# Designing a minibinder for a Staphylococcus aureus Ig domain protein

The target is a putative Ig domain-containing protein from Staphylococcus aureus.

Target sequence: MPVKDTTPPEVEEIPDQEAVEAGSPIKEIGINGKDNGGGPLTHEVTGLPDGVTFDPETNTIKGTPTKSGEYPVTVTTTDKDGNKTETKFNWPVKDTTPPEVEEIPDQEAVEAGSPIKEIGING

Starting minibinder: SNQLQEAYVRLALRALKRIFEEAMREIAQYGDLASPFRQEMEKVYYQTVREVKQQGVRSAREVRRIKRRFLREMRRIIREARRAAAAAQ

The two are predicted to dock like this:
């Protein structure tokens, strides 16, 4: 019978972030954890501003927040045995950019065959 | 081999992230009305990511199956969000 490890995973502290401007891409934030048993770690991130997501392939938080506010972020890291560690930080998003009408047009990604855009309303 | 399985896991995770981001973008237009649907999307996303990482992925067919199932769930939630937004107008 395998021995269950009850030690929670070790996760590097994430400091409270400096305010970021809404509409500006963030500097990516890495989630670094170590499992005592050597198994895979799973991270779940809640509280992110719209436009910002967690990438489970790279274990990074990335994107561009779209709405100002105060965002208390929680990262929950779970090892193979179900032991959990929570890592919390605050992320202010501000909207202090003066209105400017001349912006570089977004280079919309060419989304050939976007799987979401073909969704029709079907009863 | 472990290298092949790791490649399939990366492919699955990349597809899940792309689908999730597009789904979240689709409902973001509904502002605070979207909140319960964002929460449901996050729940399904992290559930699927956990399954992929813990169970592994053994073939390209399995990657496609995971993608199709996740896409179906995101499409369902988007339809529910659209219906809720239409009802609020």

Every structure here, and every verdict on whether binding rises, falls or holds, is computed rather than measured.

## The binder's first and second helices

Is the R14K, E22D variant likely to gain or lose affinity for the target? It is predicted to lose affinity. Both replacements sit in binder helix 1 and keep their charge while shortening the side chain. Neither design can be placed reliably on the target, so contacts cannot explain the difference. The starting design remains the baseline, the best design so far.

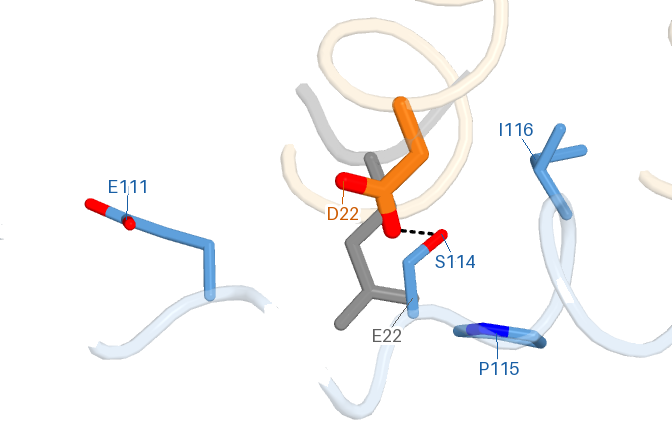
E22D near target E111, S114, P115 and I116, with the old side chain in gray, the new one in orange and target residues in blue. The close-ups each come from a single predicted structure, whose polar contacts are dashed; the text follows the consensus of the predictions, so the two can differ.

Would the M24E, R38K variant be preferred over the baseline for engaging the target? Yes, it is predicted to bind better, and it now settles into a defined position. In helix 2, binder K38 forms a salt bridge with target D50 and a hydrogen bond to the backbone of target L48. In helix 1, binder E24 only grazes target T53. The lysine looks well suited to this acidic loop, but the two replacements arrive together and neither can take sole credit. Both enter the baseline.

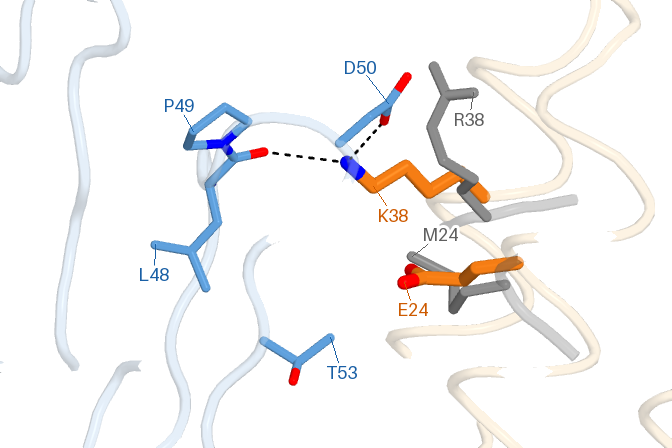
R38K and M24E with target L48, P49, D50 and T53.

## Along the target's strands and the P56–E57 loop

Would swapping the baseline for the L13R, E24M variant improve our hit? No, the prediction is a large setback. In helix 1, binder L13 rests against target P56 and E57, while binder E24 brushes target T53. The variant has no dependable placement. Arginine might seem a good partner for a nearby glutamate, but it may spoil the leucine's nonpolar fit. The return to methionine could also matter.

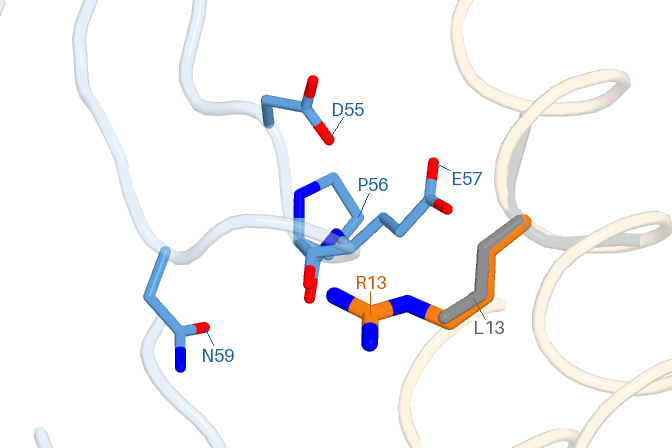
L13R overlaid on the baseline pose, with target D55, P56, E57 and N59.

Should we expect Y45L with Y46R to raise or lower affinity? Predicted affinity falls sharply. In helix 2, binder Y45 hydrogen-bonds to the backbone of target F54 and lies against P56. Binder Y46 covers target E44, V45 and F54 and hydrogen-bonds to the V45 backbone. Without these tyrosines, no clear binding arrangement emerges, plausibly because neither replacement combines an aromatic ring with a hydroxyl.

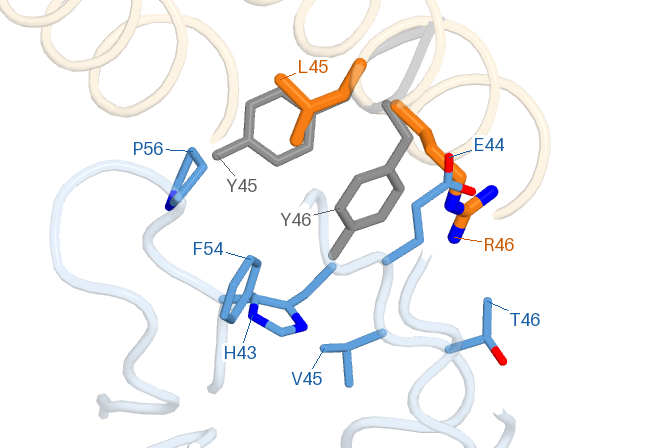
Y45L and Y46R overlaid on the baseline pose, with target E44, V45, F54 and P56.

Would the R14Y, K53H variant engage the target better than the baseline? No, the baseline is expected to bind far better. Binder R14 lies against target E57 and forms a salt bridge with it, while binder K53, in helix 2, hydrogen-bonds to the backbone of target P56. Tyrosine removes a positive charge and histidine has less reach than lysine, either of which may explain why the variant's position becomes uncertain.

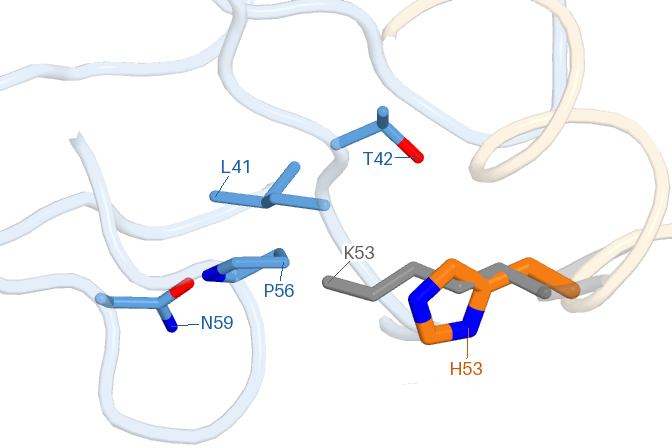
K53H overlaid on the baseline pose, with target L41, T42, P56 and N59.

Would adopting Y46W and V49F improve the design? No, computed binding is much weaker. Binder Y46 fits against target E44, V45 and F54, and binder V49, a helical turn away, meets target P56. Both replacements add bulk, and tryptophan lacks the tyrosine hydroxyl. The variant finds no convincing fit, which suggests that extra hydrophobic surface is not enough here.

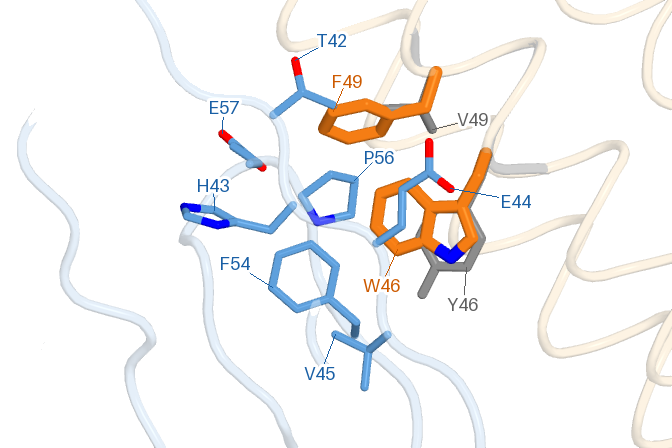
Y46W and V49F overlaid on the baseline pose, with target E44, V45, F54 and P56.

Is affinity likely to rise or fall with R14Q and K17E? It is predicted to fall steeply. In helix 1, binder R14 pairs with target E57, and binder K17 leans on target D55. The variant neutralizes one positive charge and reverses the other, and its placement becomes unreliable. A reasonable inference is that this acidic patch disfavors a more negative partner.

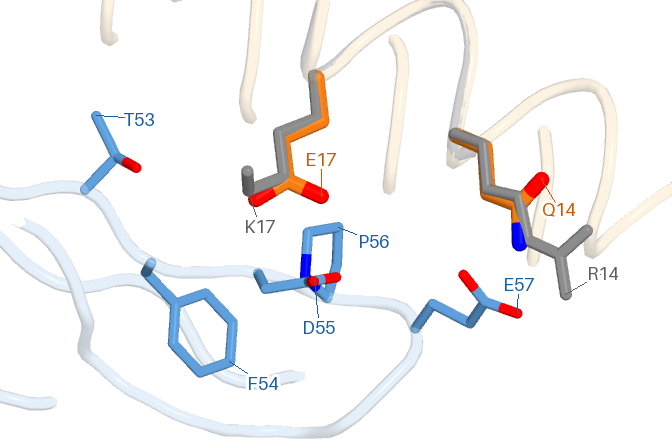
R14Q and K17E overlaid on the baseline pose, with target T53, D55 and E57.

Would the K17H, Y46Q variant be the better choice? No, the baseline is strongly favored in the prediction. Binder K17 touches target D55, and binder Y46 bonds to the backbone of target V45, but neither new side chain can be located reliably against the target. Glutamine can form hydrogen bonds, yet probably cannot reproduce the ring's packing. The histidine's share of the loss is unknown.

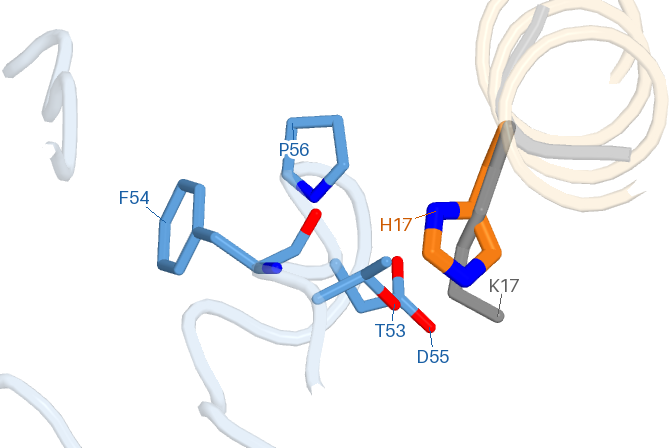
K17H overlaid on the baseline pose, with target T53, F54, D55 and P56.

Would trading the baseline for E24Y with Y46A move us forward? No, it is a large predicted step back, with no well-defined complex. Binder E24 makes only a glancing contact with target T53, whereas binder Y46 spreads over target E44, V45 and F54. Cutting that ring down to a methyl group seems the likelier cause, though the pairing cannot prove it.

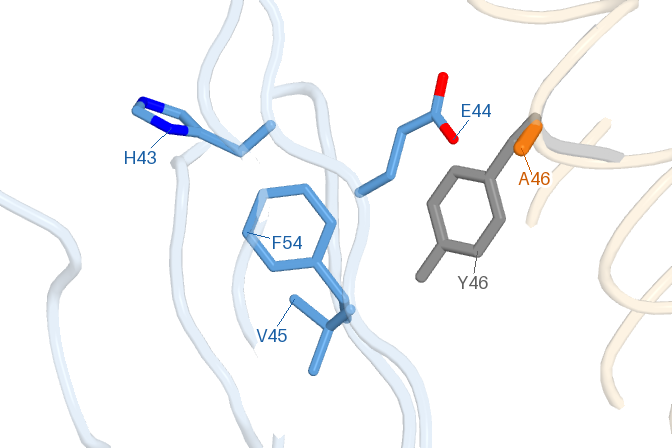
Y46A overlaid on the baseline pose, with target H43, E44, V45 and F54.

## Around target E44 and D50

Does the R10I, R50H variant stand to gain or lose affinity? It is expected to lose a great deal. Binder R10, in helix 1, rests on target E57, and binder R50, in helix 2, forms a salt bridge with target E44. Isoleucine is uncharged and histidine mostly so. Weaker attraction to these glutamates may be why the variant lacks a settled position.

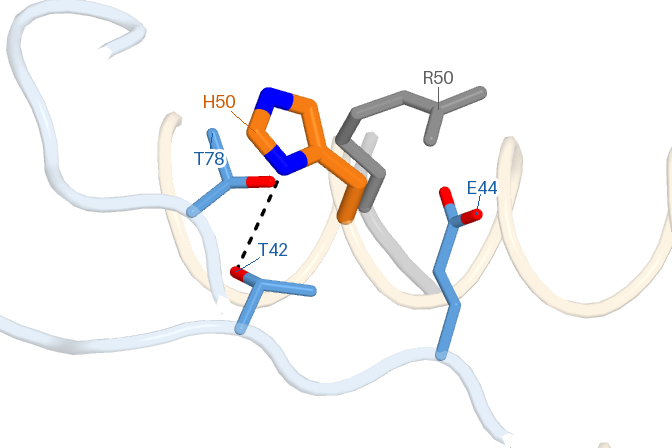
R50H with target T42, E44 and T78.

Would Y46H with R50N be preferred for engaging the target? No, the baseline is modelled as binding far better. Both original residues meet target E44, binder Y46 through packing and binder R50 through a salt bridge. Histidine offers a smaller ring, and asparagine is short and neutral. The variant cannot be placed with confidence, perhaps because its hold on this strand loosens.

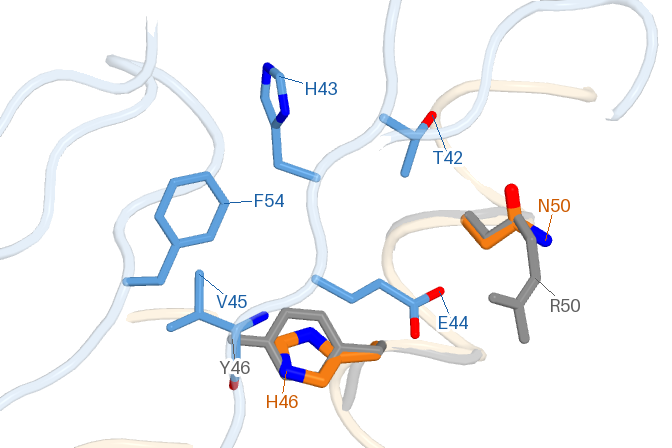
Y46H and R50N overlaid on the baseline pose, with target E44, V45 and F54.

Would switching to K38R and V49A improve our hit? No, predicted binding drops heavily and the defined arrangement disappears. Binder K38 engages target D50 and the L48 backbone, while binder V49 sits against target P56. Arginine keeps the charge but changes the hydrogen-bonding geometry, and alanine may leave a gap beside the proline. Either could be responsible.

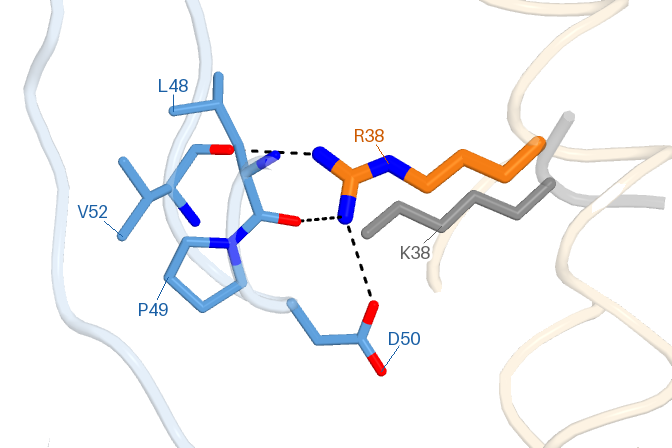
K38R with target L48, P49, D50 and V52.

## The target's T53 strand and the D50 and K67 loops

Is the K17F, R25Q variant likely to gain or lose affinity? It is predicted to gain substantially. Where binder K17 touches only target D55, F17 lies across target T53, F54, D55 and K62. Binder position 25, also in helix 1, makes no lasting contact before or after. The ring's broader packing is therefore the likelier explanation, although it is not tested alone.

Other contacts shift too. Binder K53 moves its hydrogen bond from the backbone of target P56 to that of target L41, and binder E21 gives up its hydrogen bond and packing with target T53. Both replacements join the baseline.

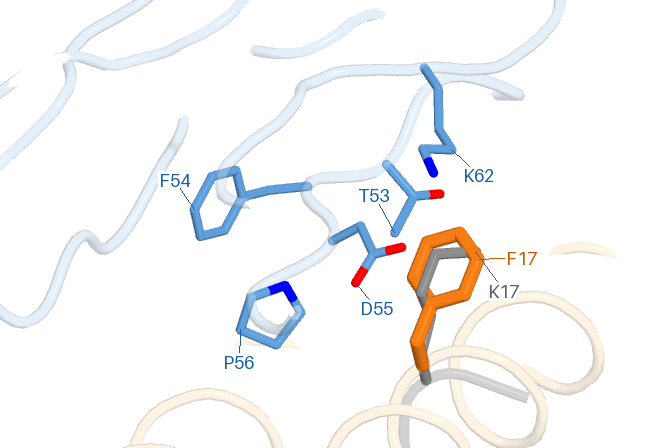
K17F with target T53, F54, D55, P56 and K62.

Would the D32E, Y46N variant be preferred over this baseline? No, it is expected to bind far worse, and its placement is unresolved. In helix 2, binder D32 forms a salt bridge with target K67, which glutamate could in principle keep. Asparagine seems much less able to replace binder Y46 against target E44, V45 and F54, making it the stronger suspect.

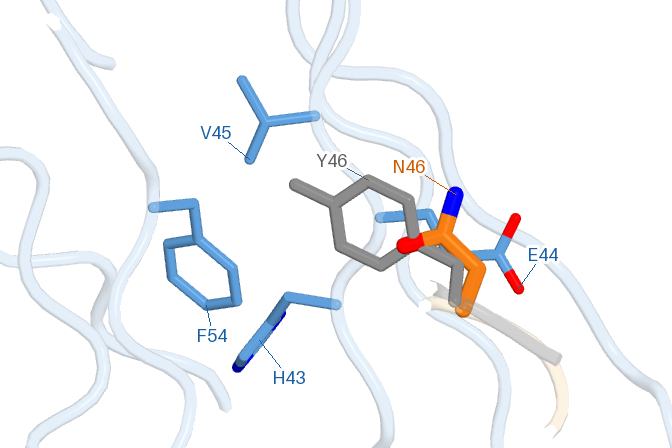
Y46N with target H43, E44, V45 and F54.

Would bringing in K38M and V49L improve the design? No, the computed result is a major setback, without a reliable binding position. Methionine is about as long as binder K38 but lacks the charged amine that engages target D50 and the L48 backbone. Leucine also alters the shape that binder V49 presents to target P56, so the charge may not be the whole explanation.

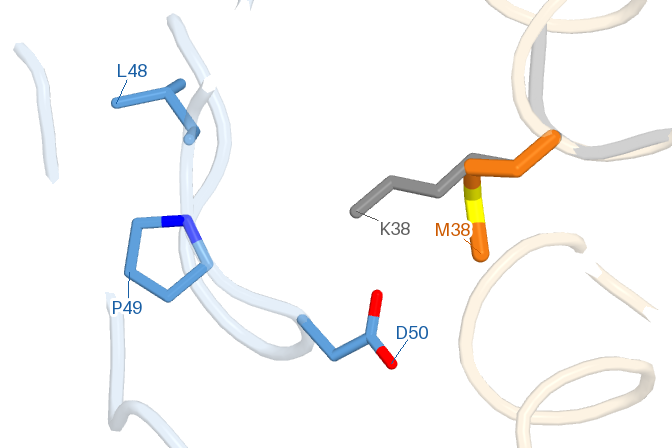
K38M overlaid on the baseline pose, with target L48, P49 and D50.

Should F20M with E21Q raise or lower affinity? Predicted affinity rises. These helix 1 neighbors exchange roles at target T53. Binder F20 sits firmly against it while M20 only skims it, and the faint contact of binder E21 becomes close packing with Q21. A flexible methionine beside a neutral amide may fit this strand better, though the contacts alone do not clearly explain the gain. Both replacements are carried forward.

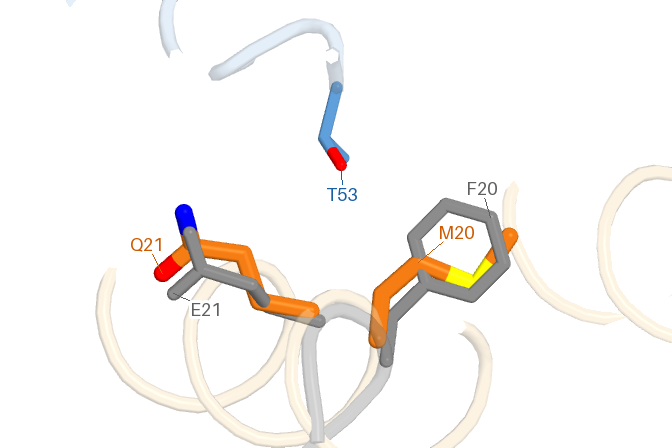
F20M and E21Q with target T53.

Would the R18Q, D32E variant engage the target better than the baseline? No, the two are predicted to bind about equally. Binder position 18, in helix 1, has no persistent target contact with either side chain, and binder E32 keeps the salt bridge that D32 makes with target K67. This tolerance supports the inference that Y46N drives the loss in its earlier pairing with D32E. The baseline stays unchanged.

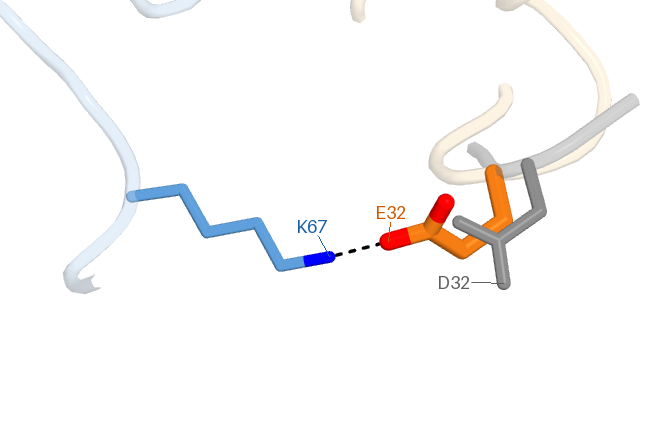
D32E with target K67.

## The whole interface

The best design overall carries K17F, F20M, E21Q, M24E, R25Q and R38K. It is predicted to bind far better than the starting design, with a confidently modelled interface.

Its sequence: SNQLQEAYVRLALRALFRIMQEAEQEIAQYGDLASPFKQEMEKVYYQTVREVKQQGVRSAREVRRIKRRFLREMRRIIREARRAAAAAQ

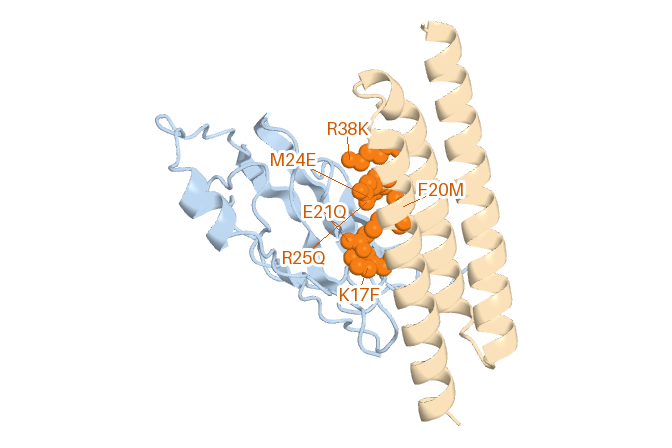
The final complex, with the target in pale blue, the binder in pale orange and side chains that differ from the start as orange spheres.

The predictions favor aromatic side chains over the target's strands. Binder F17 covers target T53, F54, D55 and K62, while binder Y45 and Y46 combine packing with hydrogen bonds to the backbones of target F54 and V45, respectively. Nonpolar binder L13 and V49 fit against target P56. At target T53, the favored combination is binder M20, a neutral Q21 that packs, and E24, which forms a hydrogen bond in the final model.

Around this center, the predictions favor complementary charges. Binder R10 and R14 pair with target E57, binder R50 with target E44, and binder K38 with target D50. Either aspartate or glutamate at binder position 32 pairs with target K67. Binder K38 and K53 also reach the backbones of target L48 and L41, respectively.

The predictions disfavor replacing binder Y46, resizing binder V49, or removing the positive charges that pair with target E44, D50 and E57. Every such variant fares much worse, although each carries a second replacement, so individual effects remain inferences. Charge matching alone is not a sufficient guide: at binder position 17, beside target D55, the favored design has a broadly packing phenylalanine in place of lysine.